Researcher: A phenylalanine sits amid the target's helical face, with nonpolar neighbours close by and charged residues around them. The target is the small subunit of bacterial acetolactate synthase, and its partner is a 63-residue minibinder.

Target sequence: MPPRVNHHTIVALVEDKPGVLNRIASKWRQRGFNIESLAVGHSEIPGLSRMTFTIDGATHDVEQVTKQLFKVIEVVEISDITHEDVVARELALIRVTATPNTRSQLIELGRVFRANIVDVAQDSLIFEVTGDEDKVEAFYELLLPYGVKELMRTGRIAMARGGAGHPHVGEGQRRYRSAGEGKAQVGSLL

Starting binder: MDFRLIERRPDFLVFESDSGPVTARLENELKYVKTYTFTDSDGDTYLAIVEKGEVNVPIIRRN

Backbone model:
Amino acid sequence: MPPRVNHHTIVALVEDKPGVLNRIASKWRQRGFNIESLAVGHSEIPGLSRMTFTIDGATHDVEQVTKQLFKVIEVVEISDITHEDVVARELALIRVTATPNTRSQLIELGRVFRANIVDVAQDSLIFEVTGDEDKVEAFYELLLPYGVKELMRTGRIAMARGGAGHPHVGEGQRRYRSAGEGKAQVGSLL
Amino acid sequence: MDFRLIERRPDFLVFESDSGPVTARLENELKYVKTYTFTDSDGDTYLAIVEKGEVNVPIIRRN
């Protein structure tokens, strides 16, 4: 029976300032949410970074925390894109045990998933695989019988599909969008 | 040994081989792939991988 708690994908545009990440993460933790993944990188706008959070939580509670995050002045844009049509991707590095008897099987399996072998050692291989979470998970699952020594996943990054896309947020403007609304709220930075 | 897919059903695949048809049974069903396993007449075990959105069904020898 599937849980009623949904996975939420929250994307935010934030200022590149010390303490901003900690302040944002603390808001999620204060409400008892489990952050499943977090990815951060510079955005197309100098001085701003984009974050993708994957969070388990009830929709109402997630909406409340997201609204509180929008009150943090360094948060320029925040959107719950969980119910939108999205493009999502992840990169994983997987170290797997490799023996003379299994090495060719592993190479072939990597080819099936279009994974790259990025390291070869006496008793192991490192694969690099990119794709959505289902692809990465499937590759990992099929590697388990060989002995996975180490898994490193970036976590998902995501953006909503759509022809018009999100409007560019100008300096001094901020946007908020809750799950299911489909519209941004525009407000002034103080 | 070469295997050519001749029948595809949710729970099994049938491949033509030098020794006649062999049936592969569903092993794993994941969101991205289904895997099927079979044993040829020589006792070698194989994994057939059906990937979402792909026409080819690669086969990997396990032993």
């Amino acid at each position: 029976m599937p849980p009623r708690v949904n996975h939420h994908t929250i994307v935010a545009l934030v200022e590149d300032k010390p303490g901003v990440l900690n302040r944002i993460a603390s808001k999620w933790r204060q409400r008892g949410f489990n952050i499943e993944s977090l990815a951060v990188g510079h955005s197309e706008i100098p001085g701003l970074s984009r974050m993708t959070f994957t969070i388990d939580g009830a929709t109402h509670d997630v909406e409340q925390v997201t609204k509180q995050l929008f009150k943090v002045i360094e948060v320029v844009e925040i959107s719950d894109i969980t119910h939108e049509d999205v493009v999502a991707r992840e990169l994983a590095l997987i170290r797997v045990t490799a023996t003379p008897n299994t090495r060719s099987q592993l190479i072939e399996l990597g080819r099936v998933f279009r994974a790259n072998i990025v390291d070869v050692a006496q008793d192991s291989l490192i694969f690099e695989v990119t794709g959505d979470e289902d692809k990465v998970e499937a590759f990992y699952e099929l590697l388990l019988p060989y002995g996975v020594k180490e898994l490193m996943r970036t976590g998902r990054i995501a953006m909503a599909r759509g022809g018009a896309g999100h409007p560019h947020v100008g300096e001094g403007q901020r946007r908020y969008r809750s799950a299911g609304e489909g519209k941004a709220q525009v407000g002034s930075l103080l | 040994m070469d295997f050519r897919l001749i029948e595809r059903r949710p729970d099994f695949l049938v491949f033509e081989s030098d020794s006649g048809p062999v049936t592969a049974r569903l092993e794993n069903e994941l969101k991205y792939v289904k895997t099927y396993t079979f044993t040829d007449s020589d006792g070698d075990t194989y994994l057939a991988i059906v990937e979402k959105g792909e026409v080819n069904v690669p086969i990997i020898r396990r032993n």

Modeller: That is the target's Phe113, which shares a greasy patch with Leu109, Val112, Ala138 and Leu142. All structures and outcomes here are computed predictions, with no affinity measured.

Researcher: The first step is Glu51Leu/Pro58Ser, both on binder strands. Glu51 forms a salt bridge with target Arg114, and Pro58 rests on target Val112. What is the expected outcome?

Modeller: Probably improved binding, so both changes are carried forward. Leu51 lies against the target's Val112 and Phe113, while Ser58 still touches Val112. Target Arg114 loses a hydrogen bond from binder Tyr32 but pairs with binder Glu54, and binder Val33 reaches target Leu142. Covering the patch with leucine plausibly helps, though serine may contribute too.

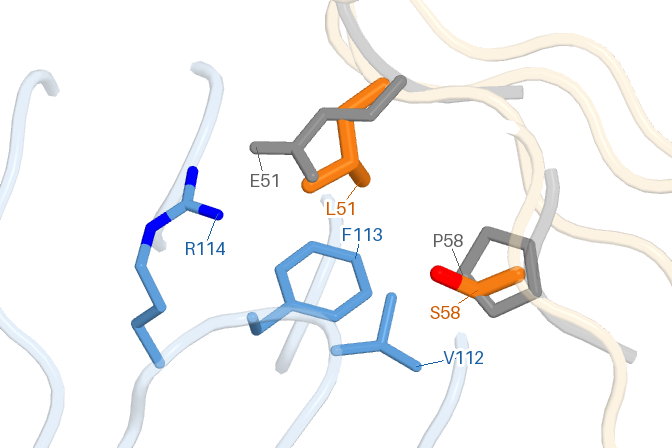
Glu51Leu/Pro58Ser beside target Val112, Phe113 and Arg114, with old side chains gray, new ones orange and target residues blue. In every panel, a dashed line is a polar contact in that particular model; some don't hold up in repeat predictions, and the text doesn't count them.

Researcher: Loop residue Lys31 lies against target Asp134. Does Lys31Tyr weaken binding?

Modeller: Yes, the prediction is that it does, so lysine stays. Tyrosine keeps the Asp134 contact and reaches the target's Met1 and Pro2, but those additions probably don't compensate for losing a positive charge beside an acid.

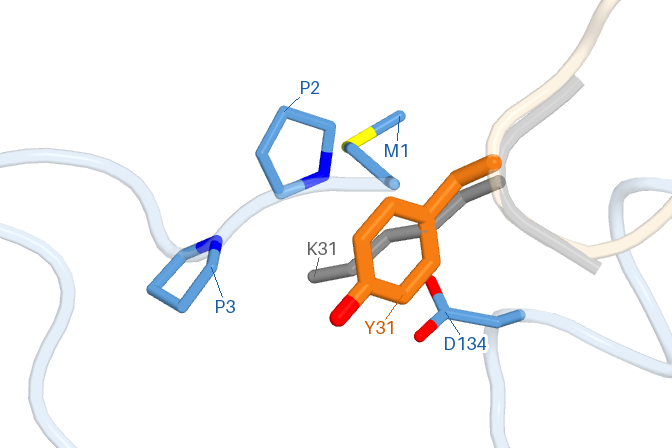
Lys31Tyr with target Met1, Pro2, Pro3 and Asp134.

Researcher: Its loop neighbour Tyr32 nestles among the target's Phe113, Asp134, Lys135 and Ala138. Does Tyr32Trp make the binder stick better?

Modeller: No, predicted binding is far worse, and tyrosine is kept. The variant has no reliable docked structure, so its contacts can't be read. The larger double ring may not fit where tyrosine does.

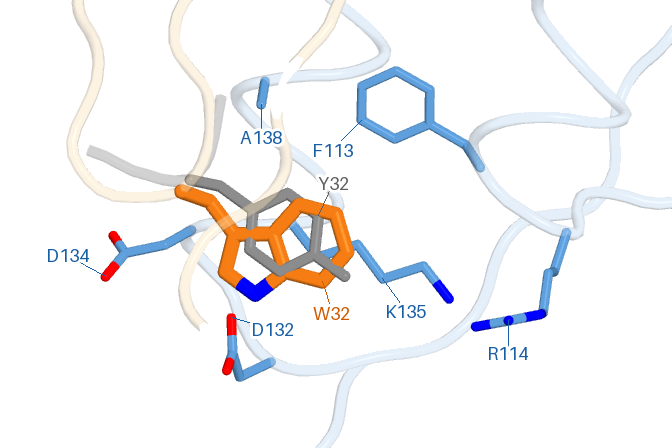
Tyr32Trp with target Phe113, Arg114, Asp132, Asp134, Lys135 and Ala138.

Researcher: Predict the consequence of Tyr32His/Arg62Ile. Tyr32 occupies that same niche, and Arg62, in the binder's tail, makes a backbone hydrogen bond with target Gln105.

Modeller: Probably much weaker engagement, and neither change is kept. Again the placement is uncertain. Histidine is smaller and more polar than tyrosine and may fill the niche poorly, but the change at 62 could share the blame.

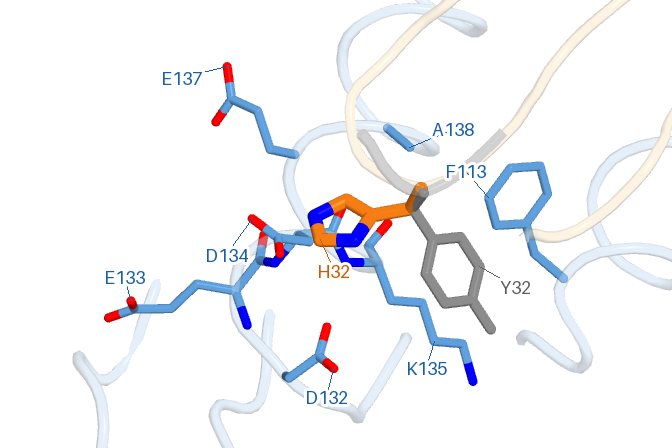
Tyr32His, laid onto the earlier design's pose, near target Phe113, Asp134, Lys135 and Ala138.

Researcher: On the binder's strands, Asn28 only grazes target Leu142, while Val33 contacts the target's Phe113, Ala138 and Leu142. Is Asn28Arg/Val33Ala worth it?

Modeller: Probably, yes. A gain in binding is predicted, making this the best design so far. Arg28 forms a salt bridge with target Glu141. Ala33 just brushes the target's Phe113 and Ala138, and binder Leu30 now meets target Leu142. Either the charge pair or a closer fit around the smaller side chain could account for it.

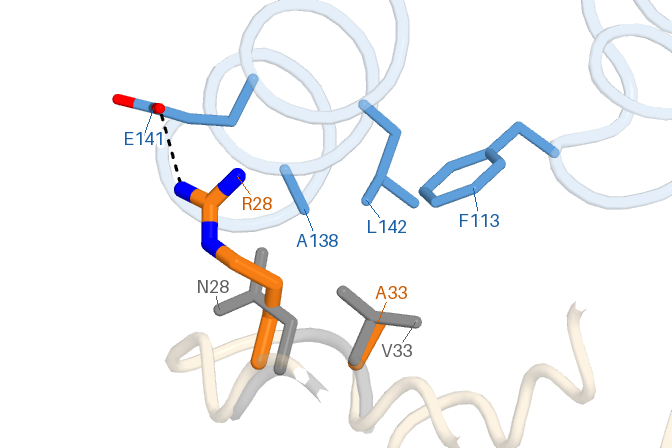
Asn28Arg/Val33Ala with target Phe113, Ala138, Glu141 and Leu142.

Researcher: Ile60, on the binder's last strand, sits against the target's Gln105, Glu108 and Leu109. What outcome is expected for Ile60Tyr?

Modeller: Probably greatly diminished binding, so isoleucine remains. Tyrosine touches the target's Glu108 and Val112 but loses Gln105 and Leu109, and binder Ser58 comes off Val112. The ring seems too bulky for isoleucine's place on this helix.

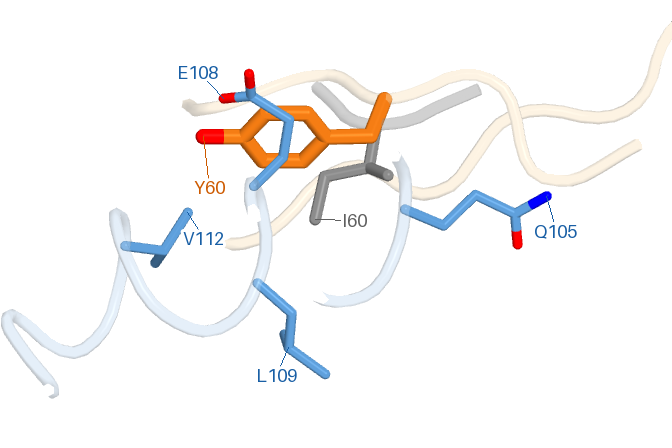
Ile60Tyr with target Gln105, Glu108, Leu109 and Val112.

Researcher: Arg28 pairs with target Glu141, and Leu51 covers target Val112 and Phe113. Does Arg28Lys/Leu51Met weaken binding?

Modeller: Yes, in the prediction it does, and both changes are dropped. Lys28 loses the salt bridge and only skims the target's Glu141 and Leu142. Met51 keeps leucine's partners, though its flexible chain may fit them less snugly. This step can't separate the two effects.

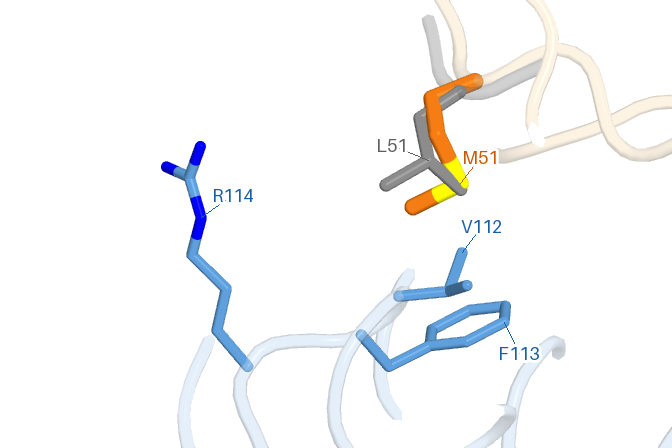
Leu51Met with target Val112, Phe113 and Arg114.

Researcher: Loop residue Leu30 contacts the target's Ala138 and Leu142, and the terminal Asn63 hardly reaches target Gln105. Does Leu30Arg/Asn63Gly give a tighter hold?

Modeller: No, predicted binding is worse, so the pair is set aside. Yet Arg30 forms salt bridges with the target's Asp134, Glu137 and Glu141, and binder Lys31 and Tyr32 gain backbone hydrogen bonds with Asp134. Arg30 keeps target Ala138 but leaves Leu142, while Gly63 has no lasting contact. Exposed charge pairs compete with water and may be worth less than leucine's packing, although the glycine could also cost something.

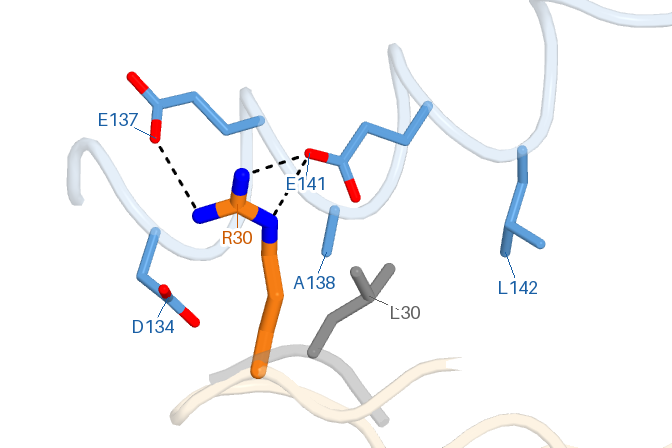
Leu30Arg with target Asp134, Glu137, Ala138, Glu141 and Leu142.

Researcher: Predict what Leu51Pro/Arg61Ser does to engagement. Leu51 is on target Val112 and Phe113, while Arg61 makes only glancing contact with target Gln105 and Glu108.

Modeller: Engagement is probably far weaker, with no trustworthy pose, and the best design so far stands. Proline lacks the backbone NH used in strand pairing and offers less nonpolar reach. That makes it the likelier cause, though it isn't tested alone.

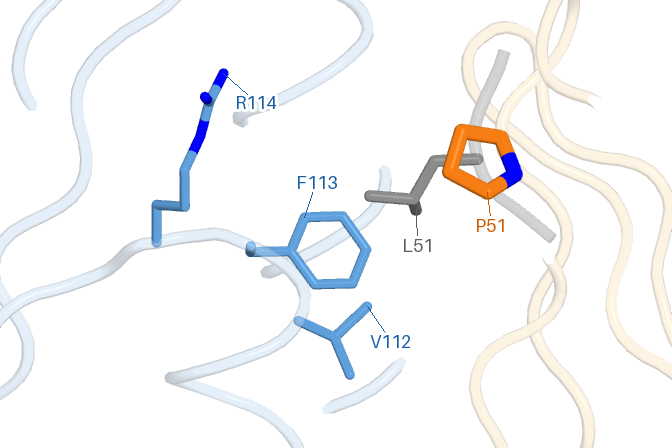
Leu51Pro with target Val112, Phe113 and Arg114.

Researcher: Lys52, in a binder loop, has no stable contact with the target. Is Lys52Arg worthwhile?

Modeller: Probably, yes. Binding is predicted to rise, and the change is carried forward. Arg52 makes salt bridges with the target's Asp132 and Asp134. Both side chains are positive, so the advantage probably lies in arginine's reach and its broad guanidinium group, which can engage both acids.

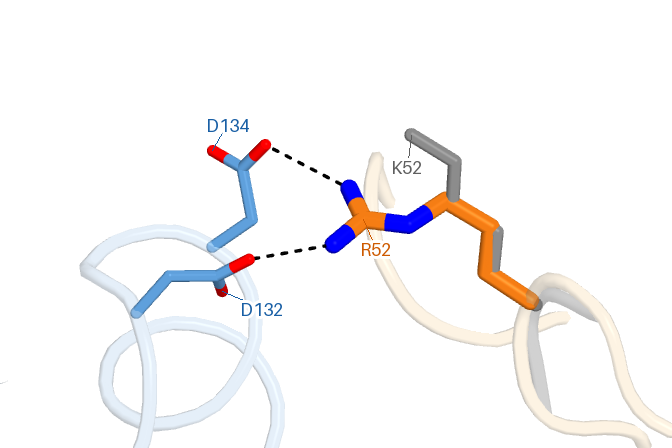
Lys52Arg with target Asp132 and Asp134.

Researcher: Strand residue Asp44 makes no consistent target contact. What is the expected result of Asp44Asn?

Modeller: Probably unchanged binding, so aspartate stays. Asparagine doesn't engage the target either, and removing a charge this far from the interface seems to matter little.

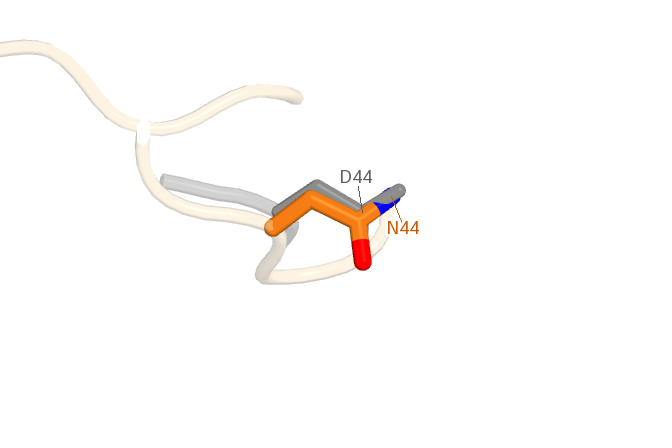
Asp44Asn, with no target residue close enough to draw.

Researcher: Lys31 touches target Asp134, and Ile60 touches target Gln105, Glu108 and Leu109. Does Lys31Asp/Ile60Val weaken binding?

Modeller: Yes, by a large predicted margin, and neither is adopted. Asp31 places a negative charge against target Asp134, while the shorter Val60 retains only target Glu108. Repulsion and lost packing could both contribute. At position 60, both the larger and the smaller replacement lose target Leu109.

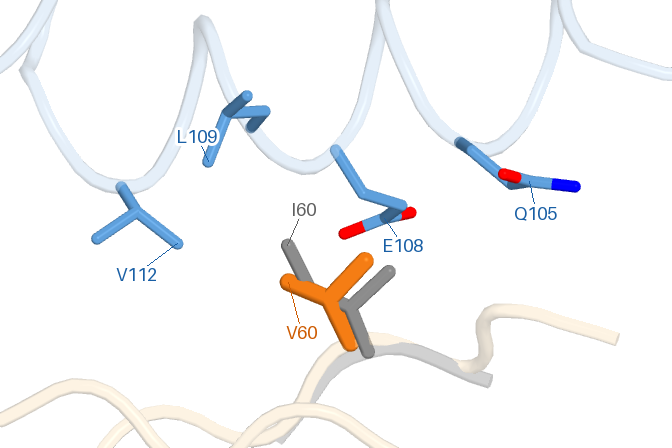
Ile60Val with target Gln105, Glu108, Leu109 and Val112.

Researcher: Leu51 rests on target Val112 and Phe113, and Arg62 has its backbone hydrogen bond with target Gln105. Would Leu51Asp/Arg62Leu make the binder stick better?

Modeller: No, modelled binding is far worse, with no dependable placement, so both are discarded. Burying aspartate against nonpolar groups should be costly. However, both variants that replace Arg62 fare badly, so that position may matter as well.

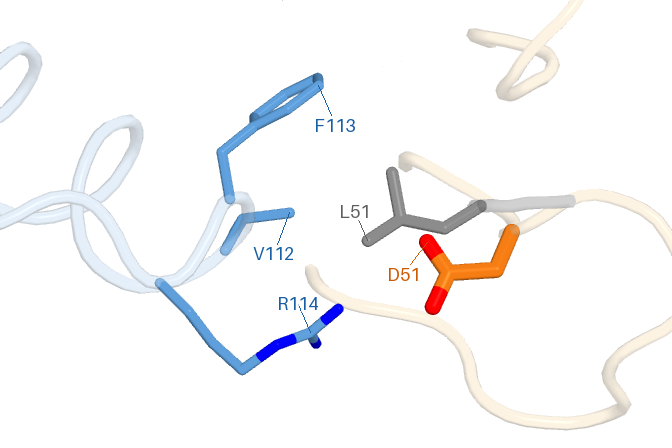
Leu51Asp with target Val112, Phe113 and Arg114.

Researcher: Strand residue Glu27 has no regular partner on the target. Predict the consequence of Glu27Thr.

Modeller: Probably no change in engagement, and glutamate is retained. Threonine finds no partner either. Binder Leu30 picks up a contact with target Glu141, with no evident benefit.

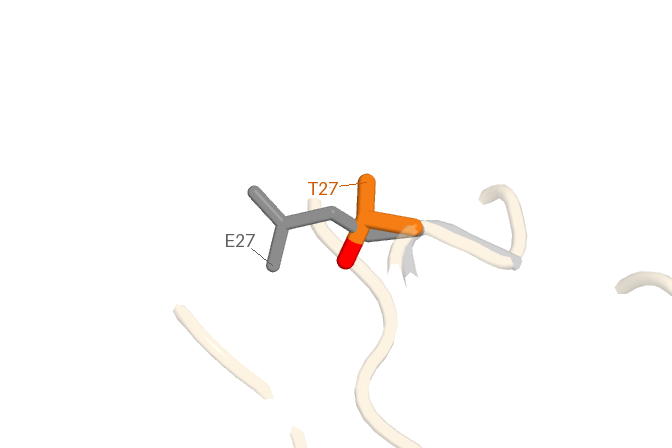
Glu27Thr, with no target residue near enough to show.

Researcher: Neither Tyr36 nor Asp44, both on binder strands, holds a target contact. Is Tyr36Phe/Asp44Asn worth making?

Modeller: Not for binding, as no change is expected, and the pair isn't kept. Both new side chains stay off the target, so the lost hydroxyl and charge apparently have no interface role.

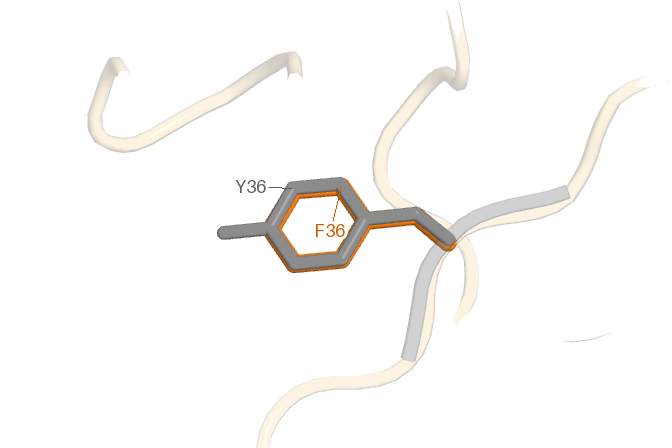
Tyr36Phe, with no target residue within drawing range.

Researcher: Arg28 now has both a salt bridge with target Glu141 and a hydrogen bond to its backbone. What is the expected outcome of Arg28Asn?

Modeller: Probably about the same binding, so arginine stays. Asparagine gives up both interactions and merely brushes target Leu142, so they seem to add little here. That suggests Val33Ala drives the earlier paired gain and Leu51Met the loss seen alongside Arg28Lys, though Arg52 is absent in those steps and the inference is indirect.

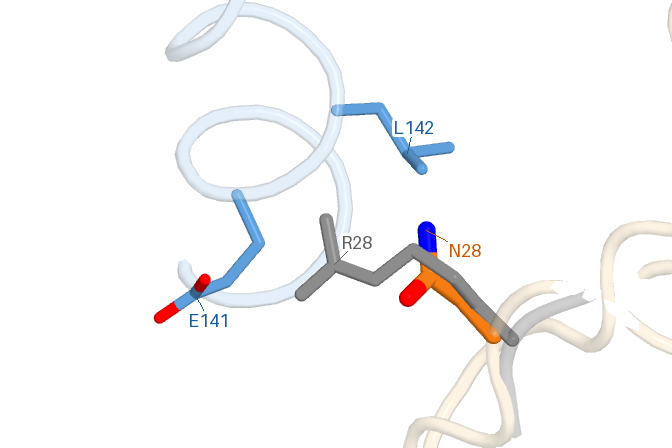
Arg28Asn with target Glu141 and Leu142.

Researcher: The binder's Pro10, in a loop, and Thr45, on a strand, make no sustained target contacts. Does Pro10Asp/Thr45Ser weaken binding?

Modeller: No, predicted binding looks unaffected, and the best design so far is unchanged. Neither replacement engages the target, which probably explains the tolerance.

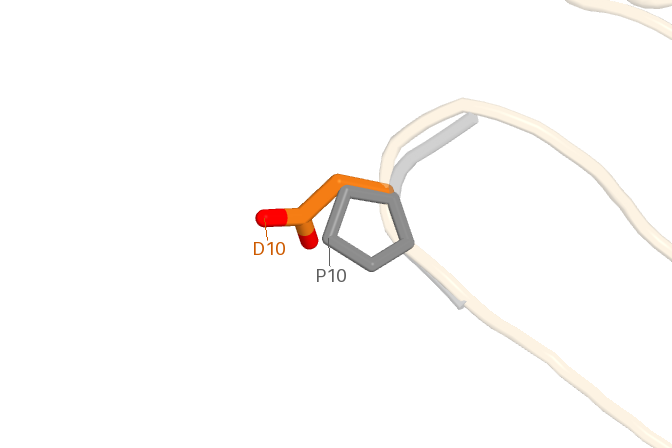
Pro10Asp, with no target residue close enough to appear.

Researcher: Arg52 bridges target Asp132 and Asp134, and Ser58 lies against target Val112. Does Arg52Lys/Ser58Val make the binder hold on better?

Modeller: No, predicted binding is far worse, so both are left out. Lys52 loses the salt bridges and scarcely reaches target Asp134. Val58 still contacts target Val112, and binder Leu30 gains target Glu141. Undoing the arginine probably explains part of the drop. Its size hints that valine also hurts, though the contacts don't show how.

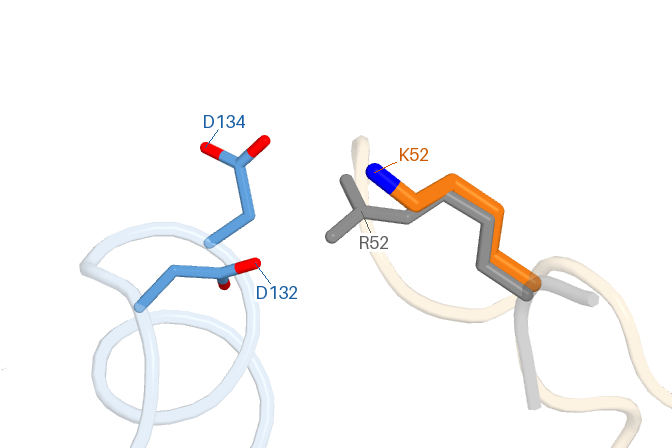
Arg52Lys with target Asp132 and Asp134.

Researcher: Which design comes out best overall?

Modeller: The one carrying Asn28Arg/Val33Ala/Glu51Leu/Lys52Arg/Pro58Ser. It is predicted to bind far better than the start, and its interface is modelled with confidence.

Final binder: MDFRLIERRPDFLVFESDSGPVTARLERELKYAKTYTFTDSDGDTYLAIVLRGEVNVSIIRRN

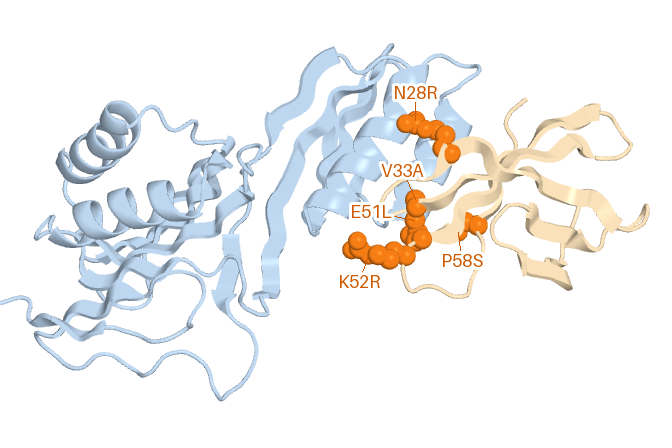
The final complex, with the target pale blue, the binder pale orange and side chains that differ from the start as orange spheres.

Researcher: What does this target want from a binder?

Modeller: The predictions favor closely fitted cover for its nonpolar patch. Binder Tyr32 sits by target Phe113 and Ala138, Leu51 on Val112 and Phe113, Ile60 on Leu109, and Leu30 on Ala138 and Leu142. Binder Thr35 and Ile49 add packing but go untested. Small residues at 33 and 58 appear suitable, on evidence from paired changes.

At the edge, the predictions favor positive binder residues facing the target's aspartates: Lys31 by Asp134, and specifically arginine at 52, bridging Asp132 and Asp134. Binder Glu54 pairs with target Arg114, and Arg62 is prudent to keep by target Gln105. The salt bridge from binder Arg28 looks dispensable, and the changes at 10, 27, 36, 44 and 45 make little predicted difference.

They argue against larger rings at 32 or 60 and against losing the positive charge at 31. Less directly, they disfavor histidine at 32, valine at 60, methionine, proline or an acid at 51, and trading the packing of Leu30 for exposed salt bridges.